Side-chain changes in an antibody Fv modelled against β-L-arabinobiosidase HypBA2

The target was a segment of β-L-arabinobiosidase (HypBA2) from Bifidobacterium longum subsp. longum. The site lay across several β-strands and their adjoining loops, a surface of mixed charged, polar and nonpolar residues. All structures and outcomes here were computed, and none of the antibodies was made or assayed.

Target sequence: TNVDSASKSTTNVAKDADVTGTTYAEKDTNYPAKNAVDGKTVMESFWGTKGSENKTDTLNIKFKDGKQKIDDIRLYFYQSSSSQTISGYAEPANYKLEYQKDDGTWAPIADQVRTPNYAGANYNRIQFTPVETTTIRVTFTPQAGMAVGVKEIEAYNT

Starting Fv: VH: QVQLVQSGAEVKKPGASVKVSCKAFGYTFTGHYLHWVRQAPGQGLEWVGWINPNSGDTNYAQKFQGRVTMTRDTSISTAYMELSRLRSDDTAVYYCARVRWGYDAFDIWGQGTMVTVSS VL: DIQMTQSPSSVSASVGDRVTIACRASQSISSYLNWYQQRPGKAPQLLIYAASSLQSGVPSRFSGSGSGTDFTLTINSLQPEDFATYYCQQSYYFPWTFGGGTKLEIK

Here is the predicted structure of the unmutated complex.
């Protein structure tokens, strides 16, 4: 099978990814890291950093099918509202996207076009010059007094 | 043409305040954070802070916390930096610079505004 | 705060020479290292972002390398317009911090 053909179109290669290496992603919390890659963008399924004492937290995404060509990442944040029972969450003040090179070192994903340019409260689309990698990671700086909730991260070759 | 155009040079006495403006041309003002960086004569570059022009949210270096205020007027695509309780060591060229998220670098710089603080 | 140490602080070179400028971060900044050129009396201009990516419009004689804590800017076959001050800058953690600069002078 041609890898380029299999990676194009609407296939989300981040679905069911290995999230080992995610900081503050305790598997015994109500909001574990696996929630960010379960294919659900609804509010009941998110990875949450509430209670973290880290200045930043990193979501680590190792693709289940190995090396993938990607050029499009979608991030969905959870934001608390007065009508919700889950409080203290807002979109991050900043997020950094990196991919793992073949030598195991990390590099920023270059030439990003973000929609919106700053972290949006829910949906964020990041398009970029294609990279081939087994693993991406996203490092979040929270807003003061808030935690970060990630409902889903998706990765595509479009 | 994408550019940032800053207000003219200022001469101030210690204890006064200064407000420097930075007007954006050629791009969507609210789509990029603006940062302020200063450079004392003959010295290197020092980060002051940023403003998100869309929300008005700011982040200041600890050194300037309590003395700097960054604001913007989206109707005229203009950002402002006000520095209060000026001291002689605030003498510097003050730059605004655009950041494009993703590679987190200053891709467009204003021409700089010289602020001289002397008694 | 992350300290950025640049070396050398100045270098004297001739047109056509190859120059290497080093930048070291006090802790890992991944590849979030940018290089700027500043000519006398002018604002800085972006040369290299993400450690090794060349900004649009920058001549190919400029290159960057490194990751983690150790980074290098290389200028091949110096031209008269390359005599300027060069700054590295980390953008991994706020506050973003700059190296002390390297002044490149004509020999």
């Amino acid at each position: 099978t041609n890898v380029d053909s299999a990676s194009k179109s609407t296939t989300n290669v981040a679905k069911d990814a290995d999230v080992t290496g995610t900081t503050y992603a305790e598997k015994d919390t109500n909001y574990p890291a696996k929630n960010a890659v379960d294919g659900k963008t609804v509010m009941e399924s998110f990875w949450g950093t509430k209670g973290s004492e880290n200045k930043t937290d990193t979501l680590n995404i190792k693709f289940k099918d190995g090396k993938q060509k990607i050029d499009d990442i979608r991030l969905y944040f959870y934001q608390s509202s007065s009508s919700q029972t889950i409080s203290g969450y807002a979109e991050p003040a900043n997020y950094k996207l990196e991919y793992q090179k073949d030598d195991g070192t990390w590099a920023p994903i270059a030439d990003q076009v973000r929609t919106p340019n700053y972290a949006g409260a829910n949906y964020n689309r990041i398009q970029f010059t294609p990279v081939e990698t087994t693993t991406i990671r996203v490092t979040f700086t929270p807003q003061a007094g808030m935690a970060v909730g990630v409902k889903e991260i998706e990765a595509y070759n479009t | 043409q994408v550019q940032l155009v800053q207000s003219g040079a200022e001469v101030k006495k210690p204890g006064a305040s200064v407000k420097v403006s930075c007007k954006a041309f050629g791009y969507t003002f609210t789509g990029h954070y603006l940062h302020w960086v200063r450079q004392a004569p003959g010295q290197g570059l020092e980060w002051v802070g940023w403003i998100n022009p869309n929300s008005g949210d700011t982040n200041y270096a600890q050194k300037f916390q309590g003395r700097v205020t960054m604001t913007r007027d989206t109707s005229i695509s203009t950002a402002y930096m006000e520095l209060s309780r000026l001291r002689s060591d605030d003498t510097a060229v003050y730059y605004c610079a655009r950041v494009r998220w993703g590679y987190d670098a200053f891709d467009i710089w204003g021409q700089g505004t010289m602020v001289t603080v002397s008694s | 705060d992350i300290q950025m140490t640049q070396s050398p602080s100045s270098v004297s070179a001739s047109v056509g020479d190859r120059v290497t400028i080093a930048c070291r971060a006090s802790q890992s900044i991944s590849s979030y290292l940018n290089w700027y050129q500043q000519r006398p009396g002018k604002a800085p201009q972006l040369l290299i972002y993400a450690a090794s990516s060349l900004q649009s419009g920058v001549p190919s004689r400029f290159s960057g390398s490194g990751s983690g804590t150790d980074f290098t800017l290389t200028i091949n076959s110096l031209q008269p317009e390359d005599f300027a001050t060069y700054y590295c800058q980390q953008s991994y953690y706020f506050p973003w911090t700059f190296g002390g600069g390297t002044k490149l002078e004509i020999k």

Binder residues carry the prefix H: (heavy chain) or L: (light chain), and target residues have none. Numbering is sequential along each chain and follows no antibody scheme. Each variant was built on and compared with the current lead, initially the starting Fv.

1. L:S53R + L:F94T changed residues in CDR-L2 and CDR-L3 that had no steady contact with the target. The variant ranked far worse, and it could not be placed reliably on the target. The starting contacts offered no explanation.

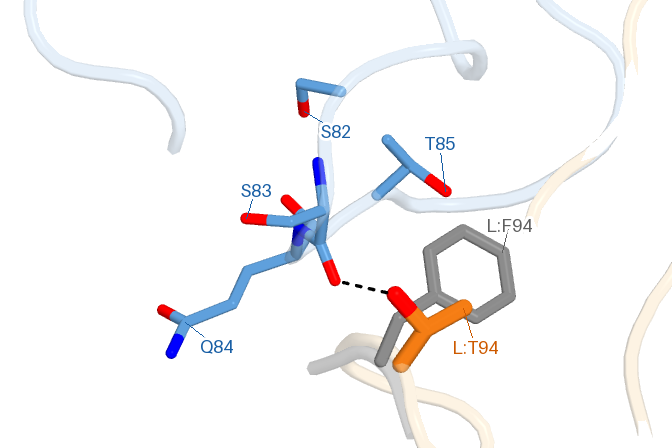
L:F94T with target Ser82, Ser83, Gln84 and Thr85, the old binder overlaid on the new pose (old side chain gray, new orange, target blue). Dashes in these pictures mark polar contacts in a single prediction; the text counts only contacts that most of the models share.

2. L:F94Y + L:W96Y put tyrosines in place of two CDR-L3 aromatics, neither of which engaged the target. The ranking was essentially unchanged. Both tyrosines hydrogen-bonded to Asn94, L:Tyr94 also packed against Thr141, and L:Tyr96 bonded to Lys96. The new bonds may only have repaid the cost of removing water from these polar groups.

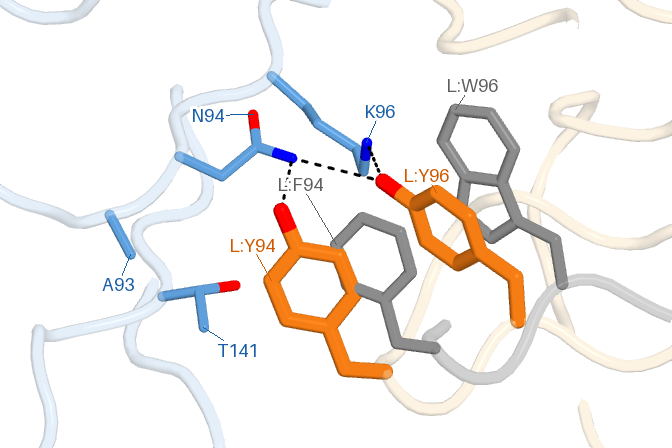
L:F94Y + L:W96Y with target Ala93, Asn94, Lys96 and Thr141.

3. H:D57Y + L:F94T also replaced two residues without lasting contacts. The variant scored level with the starting Fv. H:Tyr57 lay against Ala93 and Gln143 and bonded to the Ala144 backbone, while L:Thr94 grazed Lys55, so added contact again brought no predicted gain.

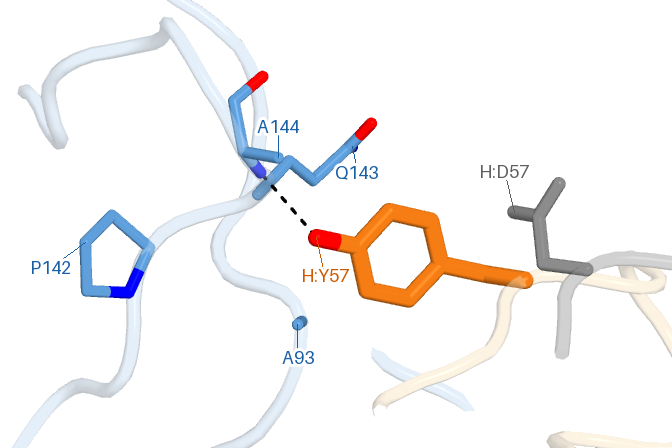
H:D57Y with target Ala93, Pro142, Gln143 and Ala144.

4. H:G102S + L:F94T paired the same light-chain change with one at a CDR-H3 glycine that lightly touched Pro108, Ile109, Gln112 and Arg114. Predicted affinity fell sharply, and no dependable binding mode emerged. A serine hydroxyl may have fitted poorly so near the target, although that change was not tried alone.

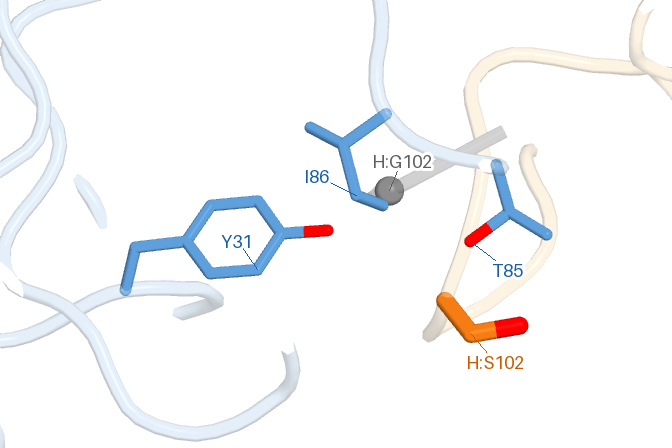
H:G102S with target Tyr31, Thr85 and Ile86, the old binder overlaid on the new pose.

5. H:H32Y + H:R100W + H:W101H altered CDR-H1 and CDR-H3. Of the old residues, only H:Trp101 had steady contacts, with Arg114 and Asn117. The variant ranked far better and became the current lead. H:Tyr32 packed against Asn117, while H:His101 met Asn117 and Tyr118 and bonded through its backbone to Arg114. H:Trp100 made no steady contact. The unchanged H:Tyr103 gained hydrogen bonds to the backbone of Ile109, Asp111 and Gln112. The smaller ring at H:101 may have let the loop settle more closely, but no single change could be credited.

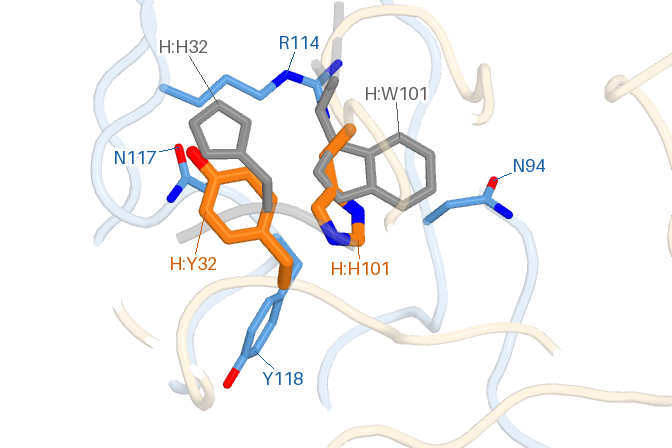
H:W101H + H:H32Y with target Asn94, Arg114, Asn117 and Tyr118.

6. H:G31S + H:D57N replaced a glycine whose backbone bonded to Asn117 and an aspartate that brushed Gln143. The variant came out even with the current lead and was not kept. H:Ser31 lost the Asn117 bond while H:Asn57 gained one to Gln143, and the two effects may have cancelled.

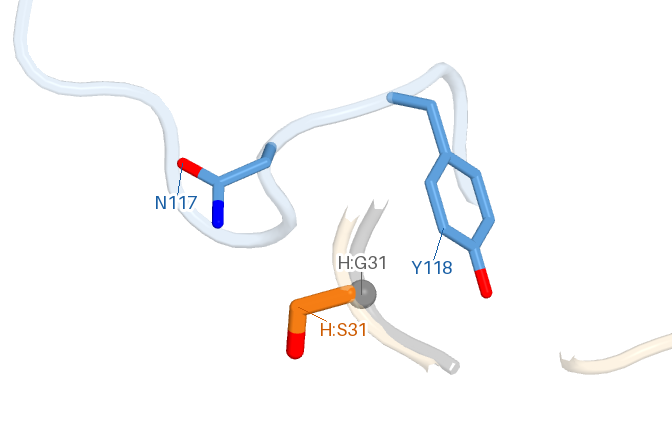
H:G31S with target Asn117 and Tyr118.

7. H:T30N + H:Y32I + H:D57L changed residues that, respectively, made a backbone bond to Tyr118, packed against Asn117 and brushed Gln143. The modelled interface deteriorated greatly. H:Leu57 packed against Gln143, but H:Asn30 and H:Ile32 only skimmed the target, and the backbone bonds from H:Gly31 and H:His101 disappeared. CDR-H1 had probably lost its close fit around Asn117 and Tyr118.

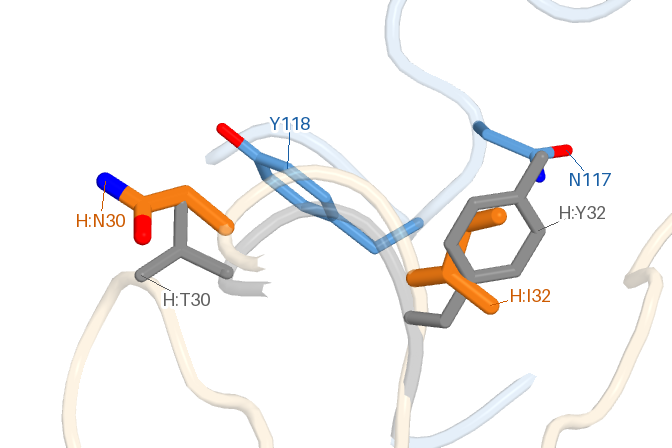
H:Y32I + H:T30N with target Asn117 and Tyr118.

8. H:W100R + H:H101W + L:F94T restored two starting CDR-H3 residues and removed a ring that now rested on Thr141. H:His101 had contacted Arg114, Asn117 and Tyr118, whereas H:Trp100 had no steady partner. The variant scored far below the current lead. H:Trp101 made broad contact, but H:Thr30, H:Gly31 and H:Tyr33 lost their hold on Asn117 and Tyr118, and L:Thr94 did not reach Thr141. The bulky indole may have displaced CDR-H1, though the other two changes could also have contributed.

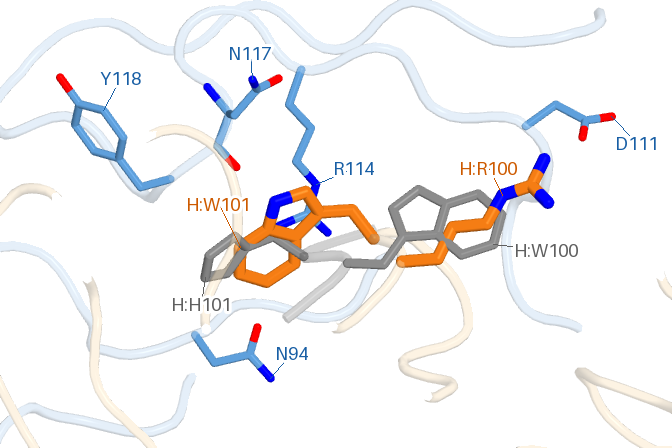
H:H101W + H:W100R with target Asn94, Asp111, Arg114, Asn117 and Tyr118.

9. L:S53R + L:Y92W + L:W96Y replaced a serine with no steady contact, a tyrosine lying against Lys96 and a tryptophan that grazed Asn94. Predicted affinity rose, and the variant became the current lead. L:Arg53 formed a salt bridge with Asp111, L:Trp92 packed against Lys96 and Thr139 and made a backbone bond to Lys96, and L:Tyr96 bonded to Asn94. The wider aromatic surface and new polar pairs together presumably outweighed the loss of the H:Asp104 salt bridge to Lys96 and the H:His101 bond to Arg114.

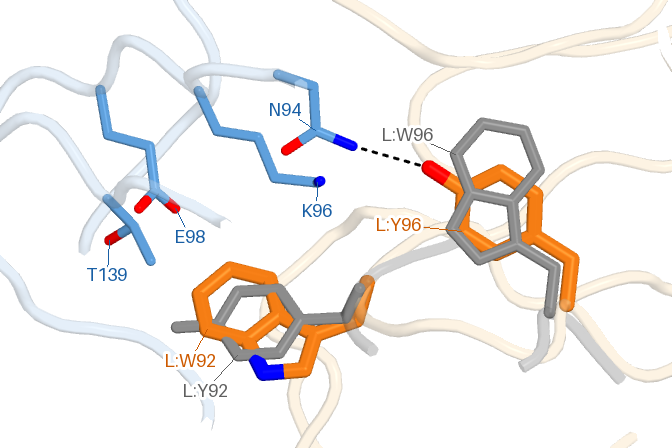
L:Y92W + L:W96Y with target Asn94, Lys96, Glu98 and Thr139.

10. H:G31S + H:L34M + H:D57N changed the glycine bonded to Asn117, a leucine without target contact and the aspartate beside Gln143. The variant came out far behind in the prediction. H:Asn57 bonded to Gln143, but the backbone bonds from H:30 and H:31 were lost, as was the packing of L:Tyr32 against Glu98. Two of these changes had been neutral together in variant 6, so the methionine may have shifted CDR-H1, or the newer lead may have tolerated the serine less well.

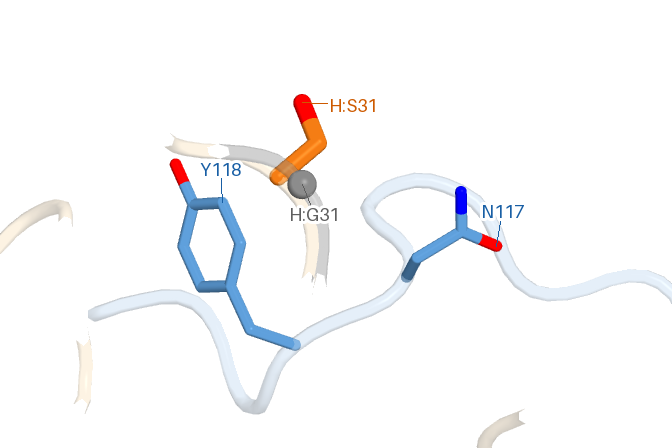
H:G31S beside target Asn117 and Tyr118.

11. H:D57N + L:Q27E + L:F94Y replaced the aspartate beside Gln143, a glutamine with no steady contact and the phenylalanine on Thr141. The variant ranked slightly better and was carried forward. H:Asn57 bonded to Gln143, L:Tyr94 kept the Thr141 packing and bonded to Asn94, and L:Glu27 stayed unengaged. H:Asp104 and L:Tyr96 lost their own bonds to Asn94, which may explain why the gain was small.

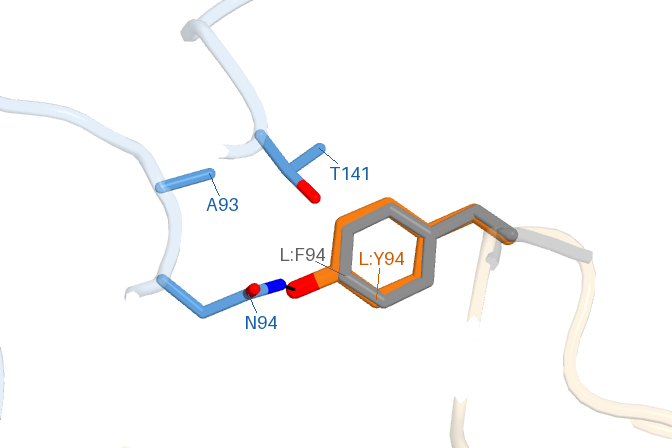
L:F94Y with target Ala93, Asn94 and Thr141.

12. H:H101Y + H:G102A + L:Y93T changed the histidine on Asn117 and Tyr118, the glycine that skimmed Tyr95, Gln112 and Arg114, and a tyrosine packed against Lys55, Thr56 and Thr141. The variant scored below the current lead. H:Tyr101 kept the histidine's partners and H:Ala102 met Gln112, but L:Thr93 made only faint contact, and H:Thr30, H:Gly31 and H:Tyr32 lost interactions with Asn117 and Tyr118. As in variant 8, a larger ring at H:101 may have crowded CDR-H1.

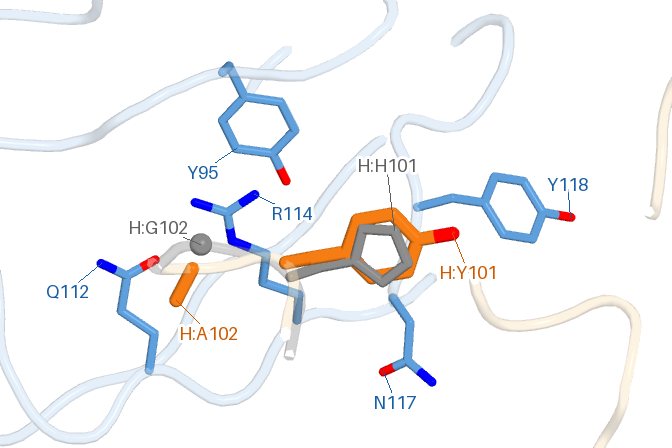
H:H101Y + H:G102A with target Tyr95, Gln112, Arg114, Asn117 and Tyr118.

13. L:W92R, a single change, replaced the tryptophan lying against Lys96 and Thr139. Predicted affinity fell steeply, and the Fv no longer had a well-defined position on the target. Tyrosine and tryptophan had both packed against Lys96 from this position. Arginine probably gave up that flat surface while placing a positive charge next to the lysine.

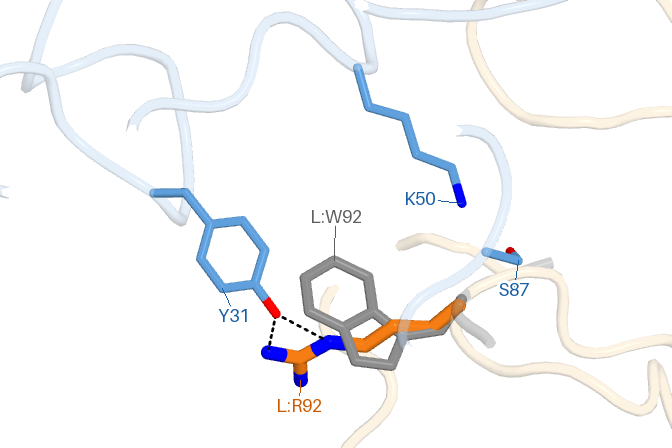
L:W92R with target Tyr31, Lys50 and Ser87, the old binder overlaid on the new pose.

14. H:V99I + H:G102A + L:Y93T changed a valine without target contact, the glycine near Gln112 and Arg114, and the tyrosine on Lys55, Thr56 and Thr141. The variant ranked about the same as the current lead, which was retained. L:Thr93 only grazed Thr56, but H:Ala102 packed against Gln112 and Arg114 and H:Asp104 regained its salt bridge to Lys96, possibly in compensation. The comparison pointed to H:H101Y as the likely liability in variant 12, although the two variants also differed at H:99.

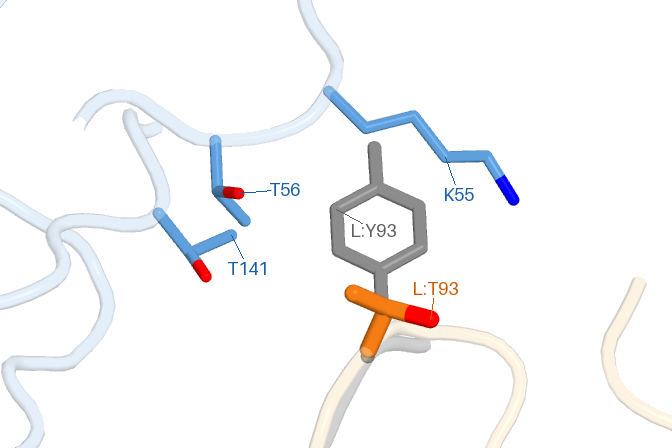
L:Y93T with target Lys55, Thr56 and Thr141.

Variant 11 was the best design overall and ranked far better than the starting Fv, with a confidently predicted interface. It carried H:H32Y + H:D57N + H:R100W + H:W101H + L:Q27E + L:S53R + L:Y92W + L:F94Y + L:W96Y.

Final Fv: VH: QVQLVQSGAEVKKPGASVKVSCKAFGYTFTGYYLHWVRQAPGQGLEWVGWINPNSGNTNYAQKFQGRVTMTRDTSISTAYMELSRLRSDDTAVYYCARVWHGYDAFDIWGQGTMVTVSS VL: DIQMTQSPSSVSASVGDRVTIACRASESISSYLNWYQQRPGKAPQLLIYAASRLQSGVPSRFSGSGSGTDFTLTINSLQPEDFATYYCQQSWYYPYTFGGGTKLEIK

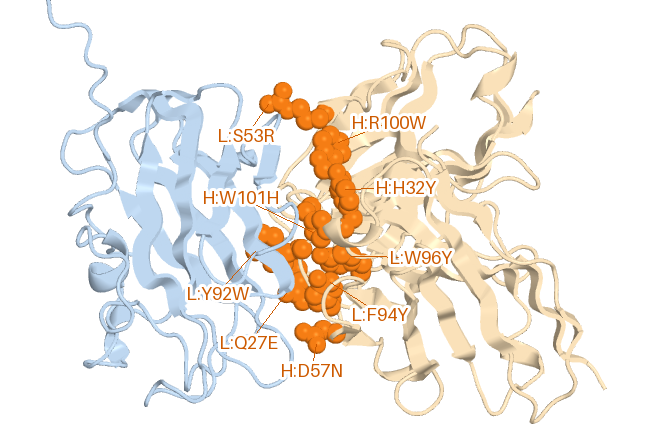
The final complex, with the target pale blue, the binder pale orange and side chains that differ from the start as orange spheres.

On the heavy chain, the predictions favored a close fit around Asn117 and Tyr118. This came from backbone bonds at H:Thr30 and H:Gly31, tyrosines at H:32 and H:33, and a compact histidine at H:101. H:Tyr103 bonded to the backbone of Ile109, Asp111 and Gln112, and a neutral amide at H:57 paired with Gln143.

On the light chain, they favored aromatics against the target's strands: L:Tyr32 and L:Trp92 around Lys96, and L:Tyr94 on Thr141 with a bond to Asn94. L:Arg53 arrived with an improvement, but its salt bridge was not among the final contacts.

The predictions argued most directly against arginine at L:92. Less certainly, because these changes came in groups, they disfavored larger rings at H:101, serine at H:102, threonine at L:94 and changes that loosened CDR-H1. Extra hydrogen bonds alone often left predicted affinity unchanged.